# A minibinder interface on a Streptomyces DUF5753 protein

The target is a DUF5753 domain-containing protein from an unclassified Streptomyces, possibly represented here by a single domain.

Target sequence: MEQLARASNKRGWWLNYEWAAKPEYADFITLESDATYIRTWQPLFLPGLLQTDDYLRALLGAGLKVHTPEAVDEMVAILQTRRKVIEEHGARFVAVIWEPALTAPMPSVKAHRDHLLHILNVAQRQNISVQVLPATEWEAAHMASHFVMFNFGPEPAPEAVAFDSATSTVIIEDFEEMATHAQIFEALGSAALTPAQSLIFLREHIASIPESEKEQ

Starting binder sequence: RRRWHELTREERVEIHRRNYPGQPVPSEAGERLQVEMRTAIEAPLVRELLALWEEYQANRGEASAADFSRRYLALLDREDELFAEAERIVRALD

Backbone model:
Amino acid sequence: MEQLARASNKRGWWLNYEWAAKPEYADFITLESDATYIRTWQPLFLPGLLQTDDYLRALLGAGLKVHTPEAVDEMVAILQTRRKVIEEHGARFVAVIWEPALTAPMPSVKAHRDHLLHILNVAQRQNISVQVLPATEWEAAHMASHFVMFNFGPEPAPEAVAFDSATSTVIIEDFEEMATHAQIFEALGSAALTPAQSLIFLREHIASIPESEKEQ
Amino acid sequence: RRRWHELTREERVEIHRRNYPGQPVPSEAGERLQVEMRTAIEAPLVRELLALWEEYQANRGEASAADFSRRYLALLDREDELFAEAERIVRALD
Repeated sequence: MEQLARASNKRGWWLNYEWAAKPEYADFITLESDATYIRTWQPLFLPGLLQTDDYLRALLGAGLKVHTPEAVDEMVAILQTRRKVIEEHGARFVAVIWEPALTAPMPSVKAHRDHLLHILNVAQRQNISVQVLPATEWEAAHMASHFVMFNFGPEPAPEAVAFDSATSTVIIEDFEEMATHAQIFEALGSAALTPAQSLIFLREHIASIPESEKEQ
Repeated sequence: RRRWHELTREERVEIHRRNYPGQPVPSEAGERLQVEMRTAIEAPLVRELLALWEEYQANRGEASAADFSRRYLALLDREDELFAEAERIVRALD
């Protein structure tokens, strides 16, 4: 029973940061690090696993909340380790992102543009897929809060569903609720551009950013 | 390694209590209420983002990207505040 969903000694590395270690966040990190397949819906924000160190620093610096340099450094270190699940361990990652969230020039035009270039780069990997849900599909975008689905084995049905925010994490264990989120994700994916169309959309959007705005 | 979905709620609660002694464990009803509250919070924020984004797109070339970014970040901060309030409500019900 020592292997029950508890992270291995090495996987509990974030628990060494007392001020950053929250029980709910530790549960999310454990699920994420063990996953073989990750699907996420993002109506308001870009997926954390697709963020760069520079983007996260820019976002934290532009927000209304004040962070100490040490807190920022630790949040970046956590992100660096989190990204390994898709960048080193090869977990399949599929993101459906609503067009307004993807195209919003935040926290700055420069940080946004550099972040989109990173997304184009990582989406070239066989295990990473990004789809854009057009802004006109706002009725589909209402269907749920952001969420992530995890798989740990070969079955296509999600084996955990989670919500993650700065202040809380909710993990859904009810089979019917998980099935509802899987249906929502399928509907969103069907309404979205294909991965290939989405990369074309991203390239065109990046090209449309005026040179004067790129310096901000 | 056992997968998360193979655990019963009782097993997850026991792992939580072992790893975080003395910290409260959300009830099953409280978890469901949190999901419902998150959905209720997100729907109006999606509409607000769409309105803000349409305003920016309609005025592109004249609108300040810096001003848009500031308003967008304020919307995201509002989301965090609403989720924190929802969590306090759920904890009070337990």

The 94-residue binder meets the target through its second and third helices. On helix 2, V46, L49, L50 and W53 cover a largely nonpolar target patch that includes L44, W98, P100 and W138, while binder E42 lies beside target S145. On helix 3, F68, S69 and Y72 follow the target loop from A104 to P107, and binder F83 reaches target H146 and S165.

All structures and binding outcomes here are computed predictions, not measurements. Each variant is built on the best design so far and compared with it.

## The target-facing side of helix 2

L49D probably makes a much worse binder. The leucine sits against target L44, W98 and P100, and with aspartate no reliable pose is found. Burying a carboxylate among these nonpolar side chains would cost it its hydration, a likely reason for the loss.

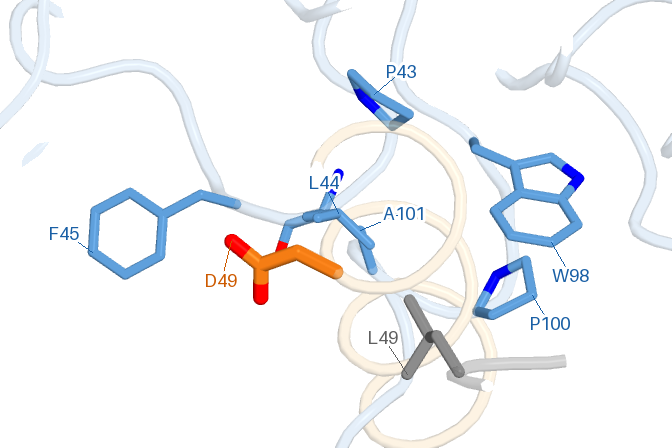
L49D overlaid on the earlier pose near target L44, W98 and P100, with the old side chain gray, the new one orange and target residues blue. Only one of the repeated predictions is pictured each time, with dashes for its possible hydrogen bonds; the text follows the consensus of the predictions, so the two can differ.

R1M/R38M is predicted to render the binder far more potent at binding the target. Binder position 1, at the chain's tip, makes no lasting contact in either form. On helix 2, R38 only grazes target S145, whereas M38 rests against target H142 and A144. Methionine may suit this surface better than a charged arginine, but the two changes are not tested separately. Both are carried forward.

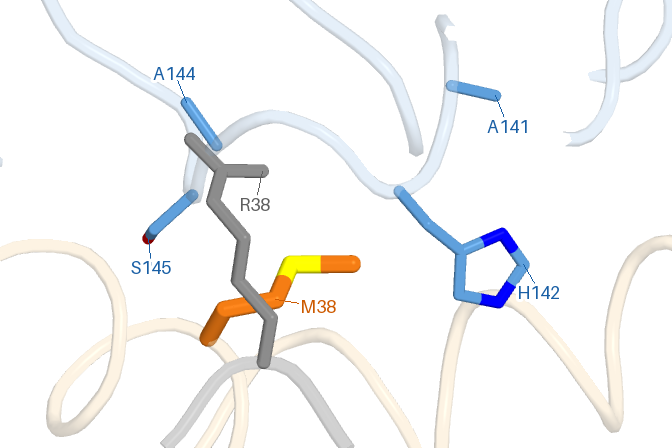
R38M near target H142, A144 and S145, with the old binder overlaid on the new pose.

The E42R variant's affinity probably sinks below that of the best design so far. The glutamate touches target S145 and hydrogen-bonds to H146. Arginine instead bonds to the backbone of target A141 and lies along H142, A144 and S145, while binder M38 loses H142. The longer, positive side chain seems to fit this loop less well.

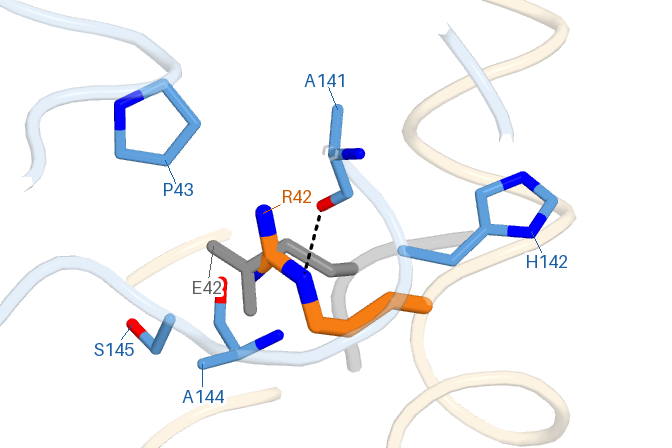
E42R near target A141, H142, A144 and S145, with the old binder overlaid on the new pose.

L50E/R60N probably gives a much weaker binder. Binder L50 lies against target W98 and W138, and R60, in the loop after helix 2, hydrogen-bonds to target S208. The variant has no dependable pose. A charge beside the tryptophans is a plausible cause, though the change at position 60 may contribute.

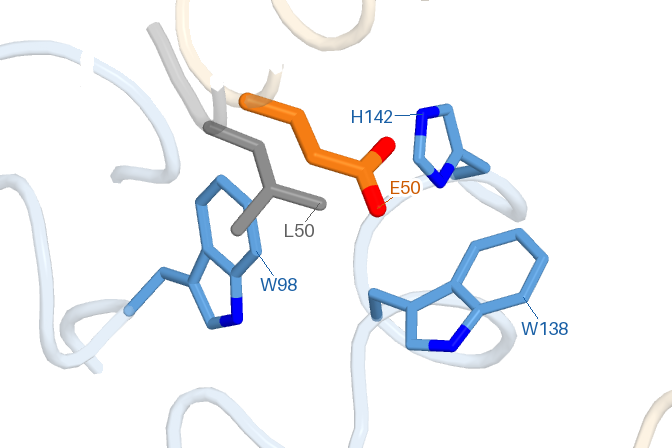
L50E beside target W98, W138 and H142.

L49I/A65L is expected to weaken binding greatly. Where binder L49 reaches target L44, W98, P100 and A101, isoleucine retains only L44. On helix 3, L65 keeps the alanine's contact with target P105 and adds S108. Isoleucine branches closer to the backbone than leucine and may fit the patch poorly, although the pairing leaves this uncertain.

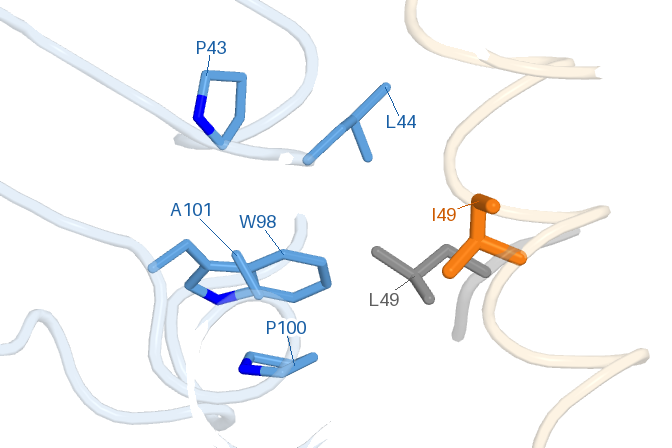
L49I among target L44, W98, P100 and A101.

## The flanks and their links to the central patch

With Q34N/F83Q, predicted affinity stays about level. Binder Q34, on helix 2, hydrogen-bonds to target H181 and the S145 backbone, while the shorter asparagine only brushes that region. Binder F83 covers a surface including target H146, F163 and V170, where glutamine finds no stable contact. The contacts do not explain why these losses cost so little, and the pair is not kept.

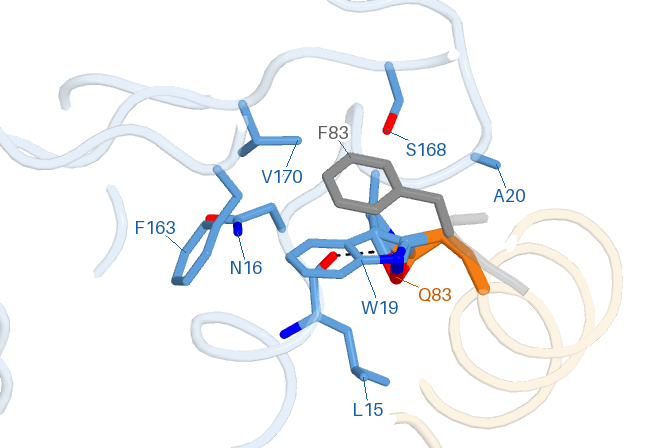
F83Q near target W19, F163, S168 and V170.

P26V probably makes a better binder and is carried forward. In the loop before helix 2, the proline rests on target A179, T180 and Q183, while valine only skims target E24. The binder repositions, with its R3 meeting target D34 and its W4 hydrogen-bonding to target D27, at the cost of R3's salt bridges to target E137 and E139. Valine's own contact does not account for the gain, which may come from a loop freed of proline's constraint.

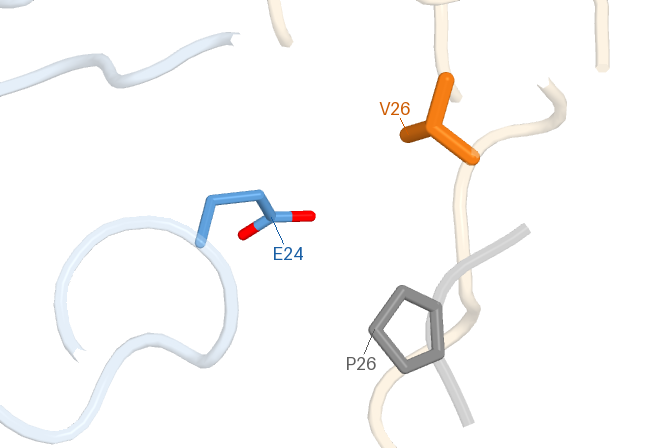
P26V near target E24, with the old binder overlaid on the new pose.

V35W/L49V is predicted to render the binder much less potent. Binder V35 nestles against target F163, V170 and I172, whereas the bulky tryptophan meets H142 and M143 in a shifted pose. Binder V49 keeps target L44 and W98 but loses P100 and A101. Excess bulk at one site and too little reach at the other could each be responsible.

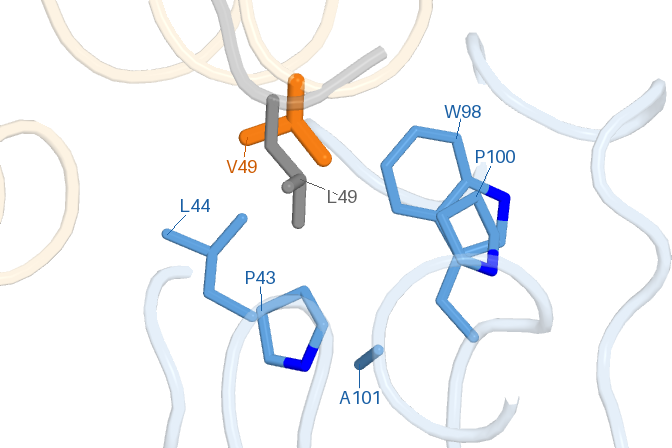
L49V among target L44, W98, P100 and A101.

The Q23H/E42D variant's affinity probably falls far below that of the best design so far. The pose moves, and binder loop position 23 exchanges target P23 for E186, A187 and a hydrogen bond to S190. Binder E42 hydrogen-bonds to target S145 and H146, but D42 holds no lasting contact. Aspartate may be too short despite its matching charge, though its effect is not isolated.

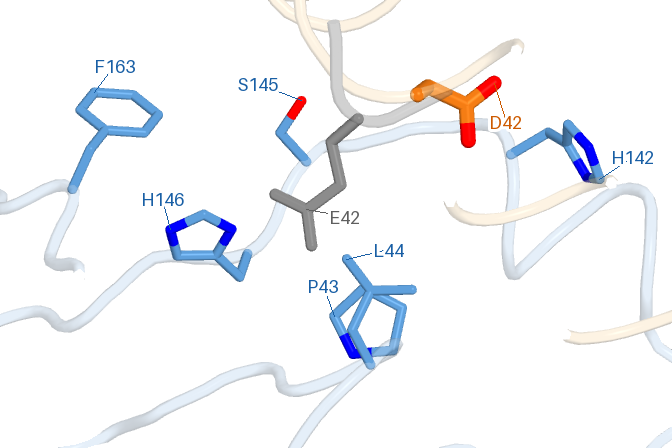
E42D near target L44, S145 and H146.

D77A probably gives a worse binder. This helix 3 aspartate touches target L64 and hydrogen-bonds to its backbone. Alanine cannot form that side-chain bond and makes only glancing contact with target A62, G63 and L64 as the pose shifts. The bond may help to hold this edge in place.

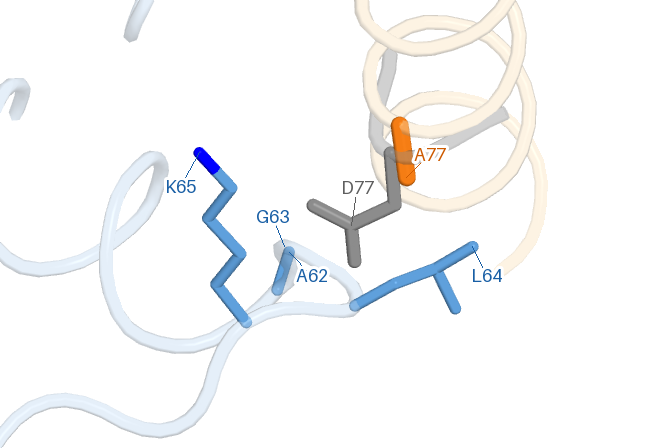
D77A beside target A62, G63 and L64.

R47L is expected to strengthen binding and is carried forward. On helix 2, the arginine hydrogen-bonds to target H142, while leucine lies against both H142 and W138. Nonpolar contact with these rings appears to be worth more than an exposed hydrogen bond, perhaps because it extends the patch covered by binder L50.

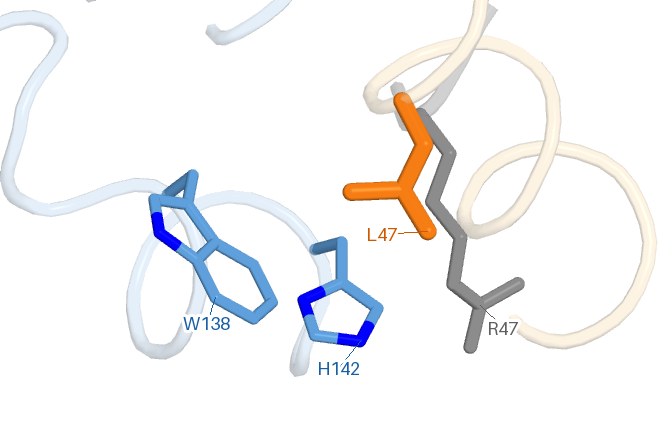
R47L beside target W138 and H142.

## The proline-rich loop and tryptophan patch

With F68S, predicted affinity drops sharply. The helix 3 phenylalanine covers target A104 and P105, and the serine variant yields no trustworthy pose. Aromatic rings stack well against proline, and a small polar side chain presumably cannot replace that surface.

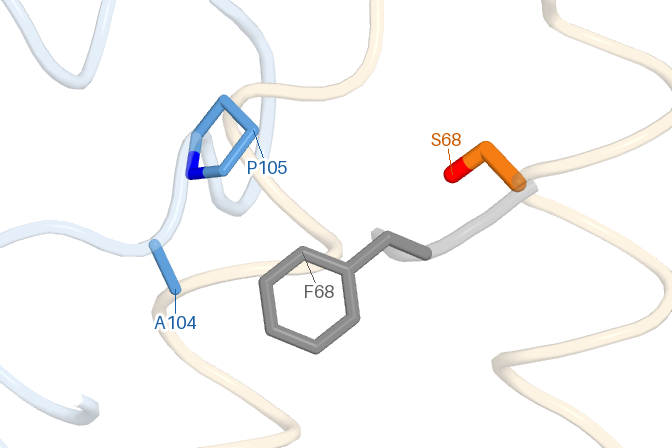
F68S overlaid on the earlier pose beside target A104 and P105.

W53K/S69F probably makes a much worse binder. Binder W53 spans target E99, P100 and A135 and hydrogen-bonds to T103. Lysine keeps P100 and forms a salt bridge with E99, but loses the rest. Binder F69 trades serine's hydrogen bond to the target P107 backbone for contact with A58, M106 and P107, and the pose shifts. The new contacts apparently fail to compensate, though neither change can be singled out.

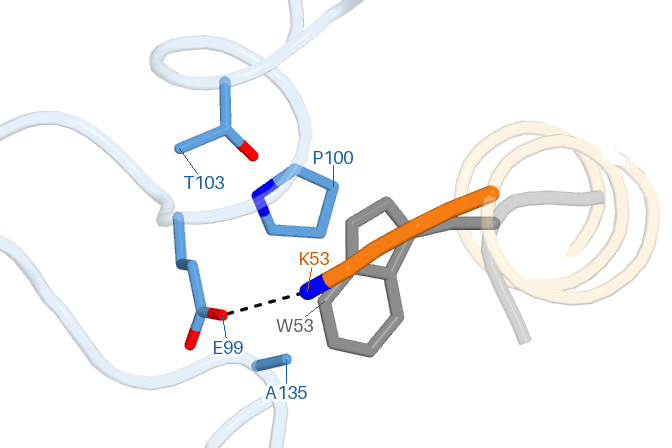
W53K among target E99, P100, T103 and A135.

V46K/D77Y is predicted to render the binder less potent. Binder V46 sits among target P43, L44, W98, A141 and H142. Lysine retains much of this contact and hydrogen-bonds to the target backbone at A141 and A144, but brings a charge into a largely nonpolar site. Binder Y77 touches target L64 and K65 yet, like alanine, lacks the bond to the L64 backbone. Either change could explain the decline.

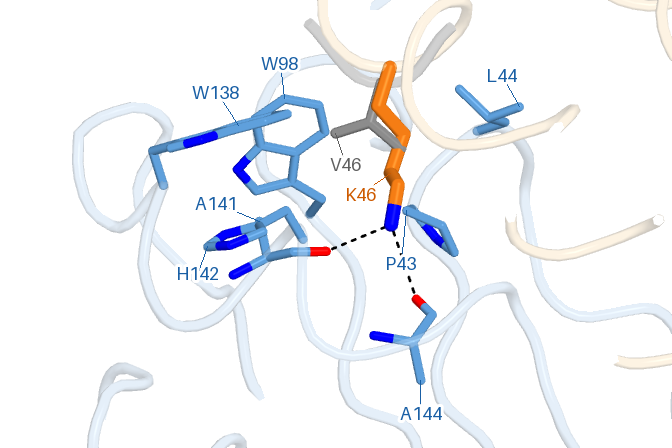
V46K among target P43, L44, W98, A141 and A144.

The L50I variant's affinity probably sinks far below that of the best design so far. Isoleucine keeps target W98 but loses W138, and the pose shifts, separating binder R3 and W4 from target D34 and D27. Since the two side chains are isomers, shape appears to matter here as well as hydrophobicity.

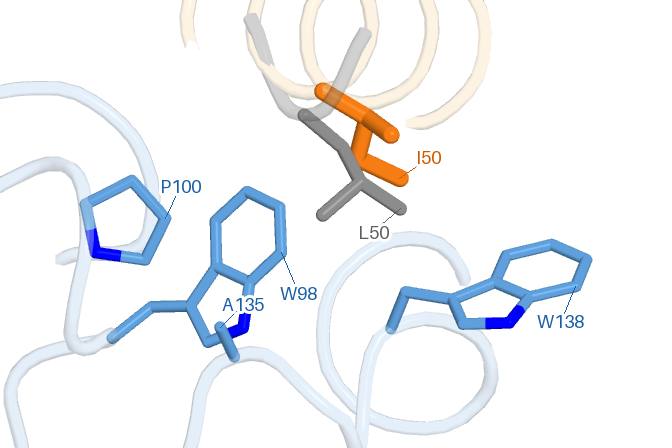
L50I beside target W98 and W138.

E42M/Y72I is probably a neutral change and is not kept. Binder M42 gives up the glutamate's hydrogen bonds but lies along target P43, L44, S145 and H146. Binder I72 retains target M106 while losing A104 and the tyrosine's bond to the L44 backbone. Methionine's nonpolar contact may substitute for the polar bonds at position 42, or the two changes may offset each other.

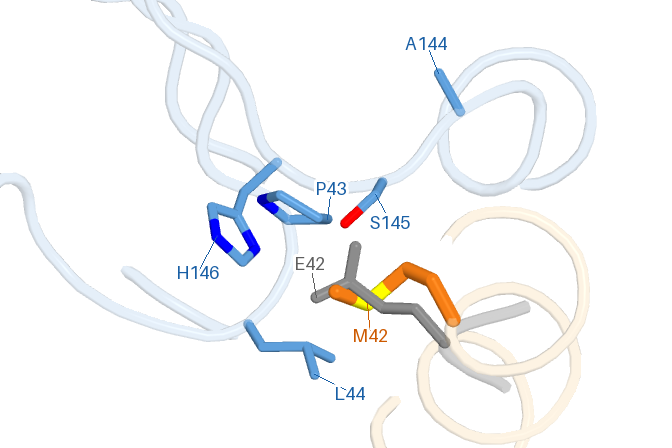
E42M near target P43, L44, S145 and H146.

F68L is expected to weaken binding greatly. Leucine fails to hold the phenylalanine's contact with target A104 and P105, and the binder repositions. Together with the serine result, this suggests that the site needs a broad, flat ring and that nonpolar character alone is insufficient.

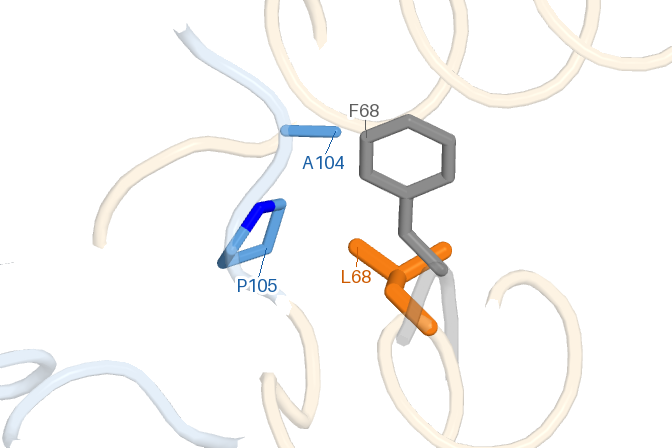
F68L beside target A104 and P105.

## The resulting interface

The best design overall is R1M/P26V/R38M/R47L, which is predicted with a confident interface and ranks far above the start. In its pose, binder M38 has come to rest against target F163.

Final binder sequence: MRRWHELTREERVEIHRRNYPGQPVVSEAGERLQVEMMTAIEAPLVLELLALWEEYQANRGEASAADFSRRYLALLDREDELFAEAERIVRALD

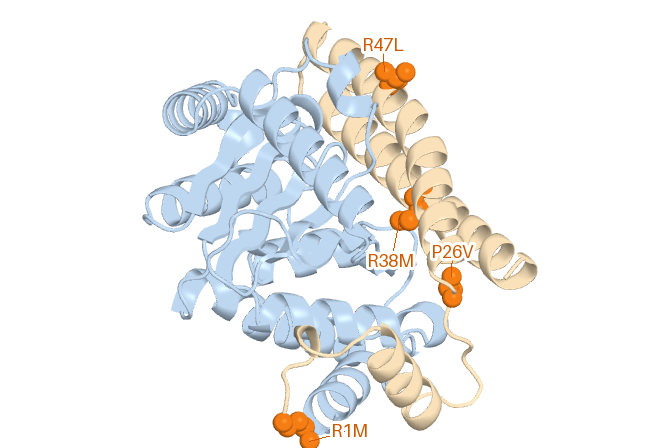
The final complex, with the target pale blue, the binder pale orange and side chains that differ from the start as orange spheres.

The predictions favor a closely fitted nonpolar face on helix 2, with binder leucines at 49 against target L44, W98 and P100, at 50 across W98 and W138, and at 47 against W138 and H142. On helix 3, they favor phenylalanine at 68 over target A104 and P105, and aspartate at 77 for the L64 backbone. Paired changes give weaker support for keeping binder V35, M38, V46, W53 and S69.

Binder position 42 appears to suit glutamate, or possibly methionine, and valine is preferred to proline at 26. Binder positions 34, 72 and 83 look more tolerant, at least in the pairs tried. The predictions argue against charges in the nonpolar patch, isoleucine or valine in place of the central leucines, arginine or aspartate at binder position 42, and loss of the aromatic ring at 68.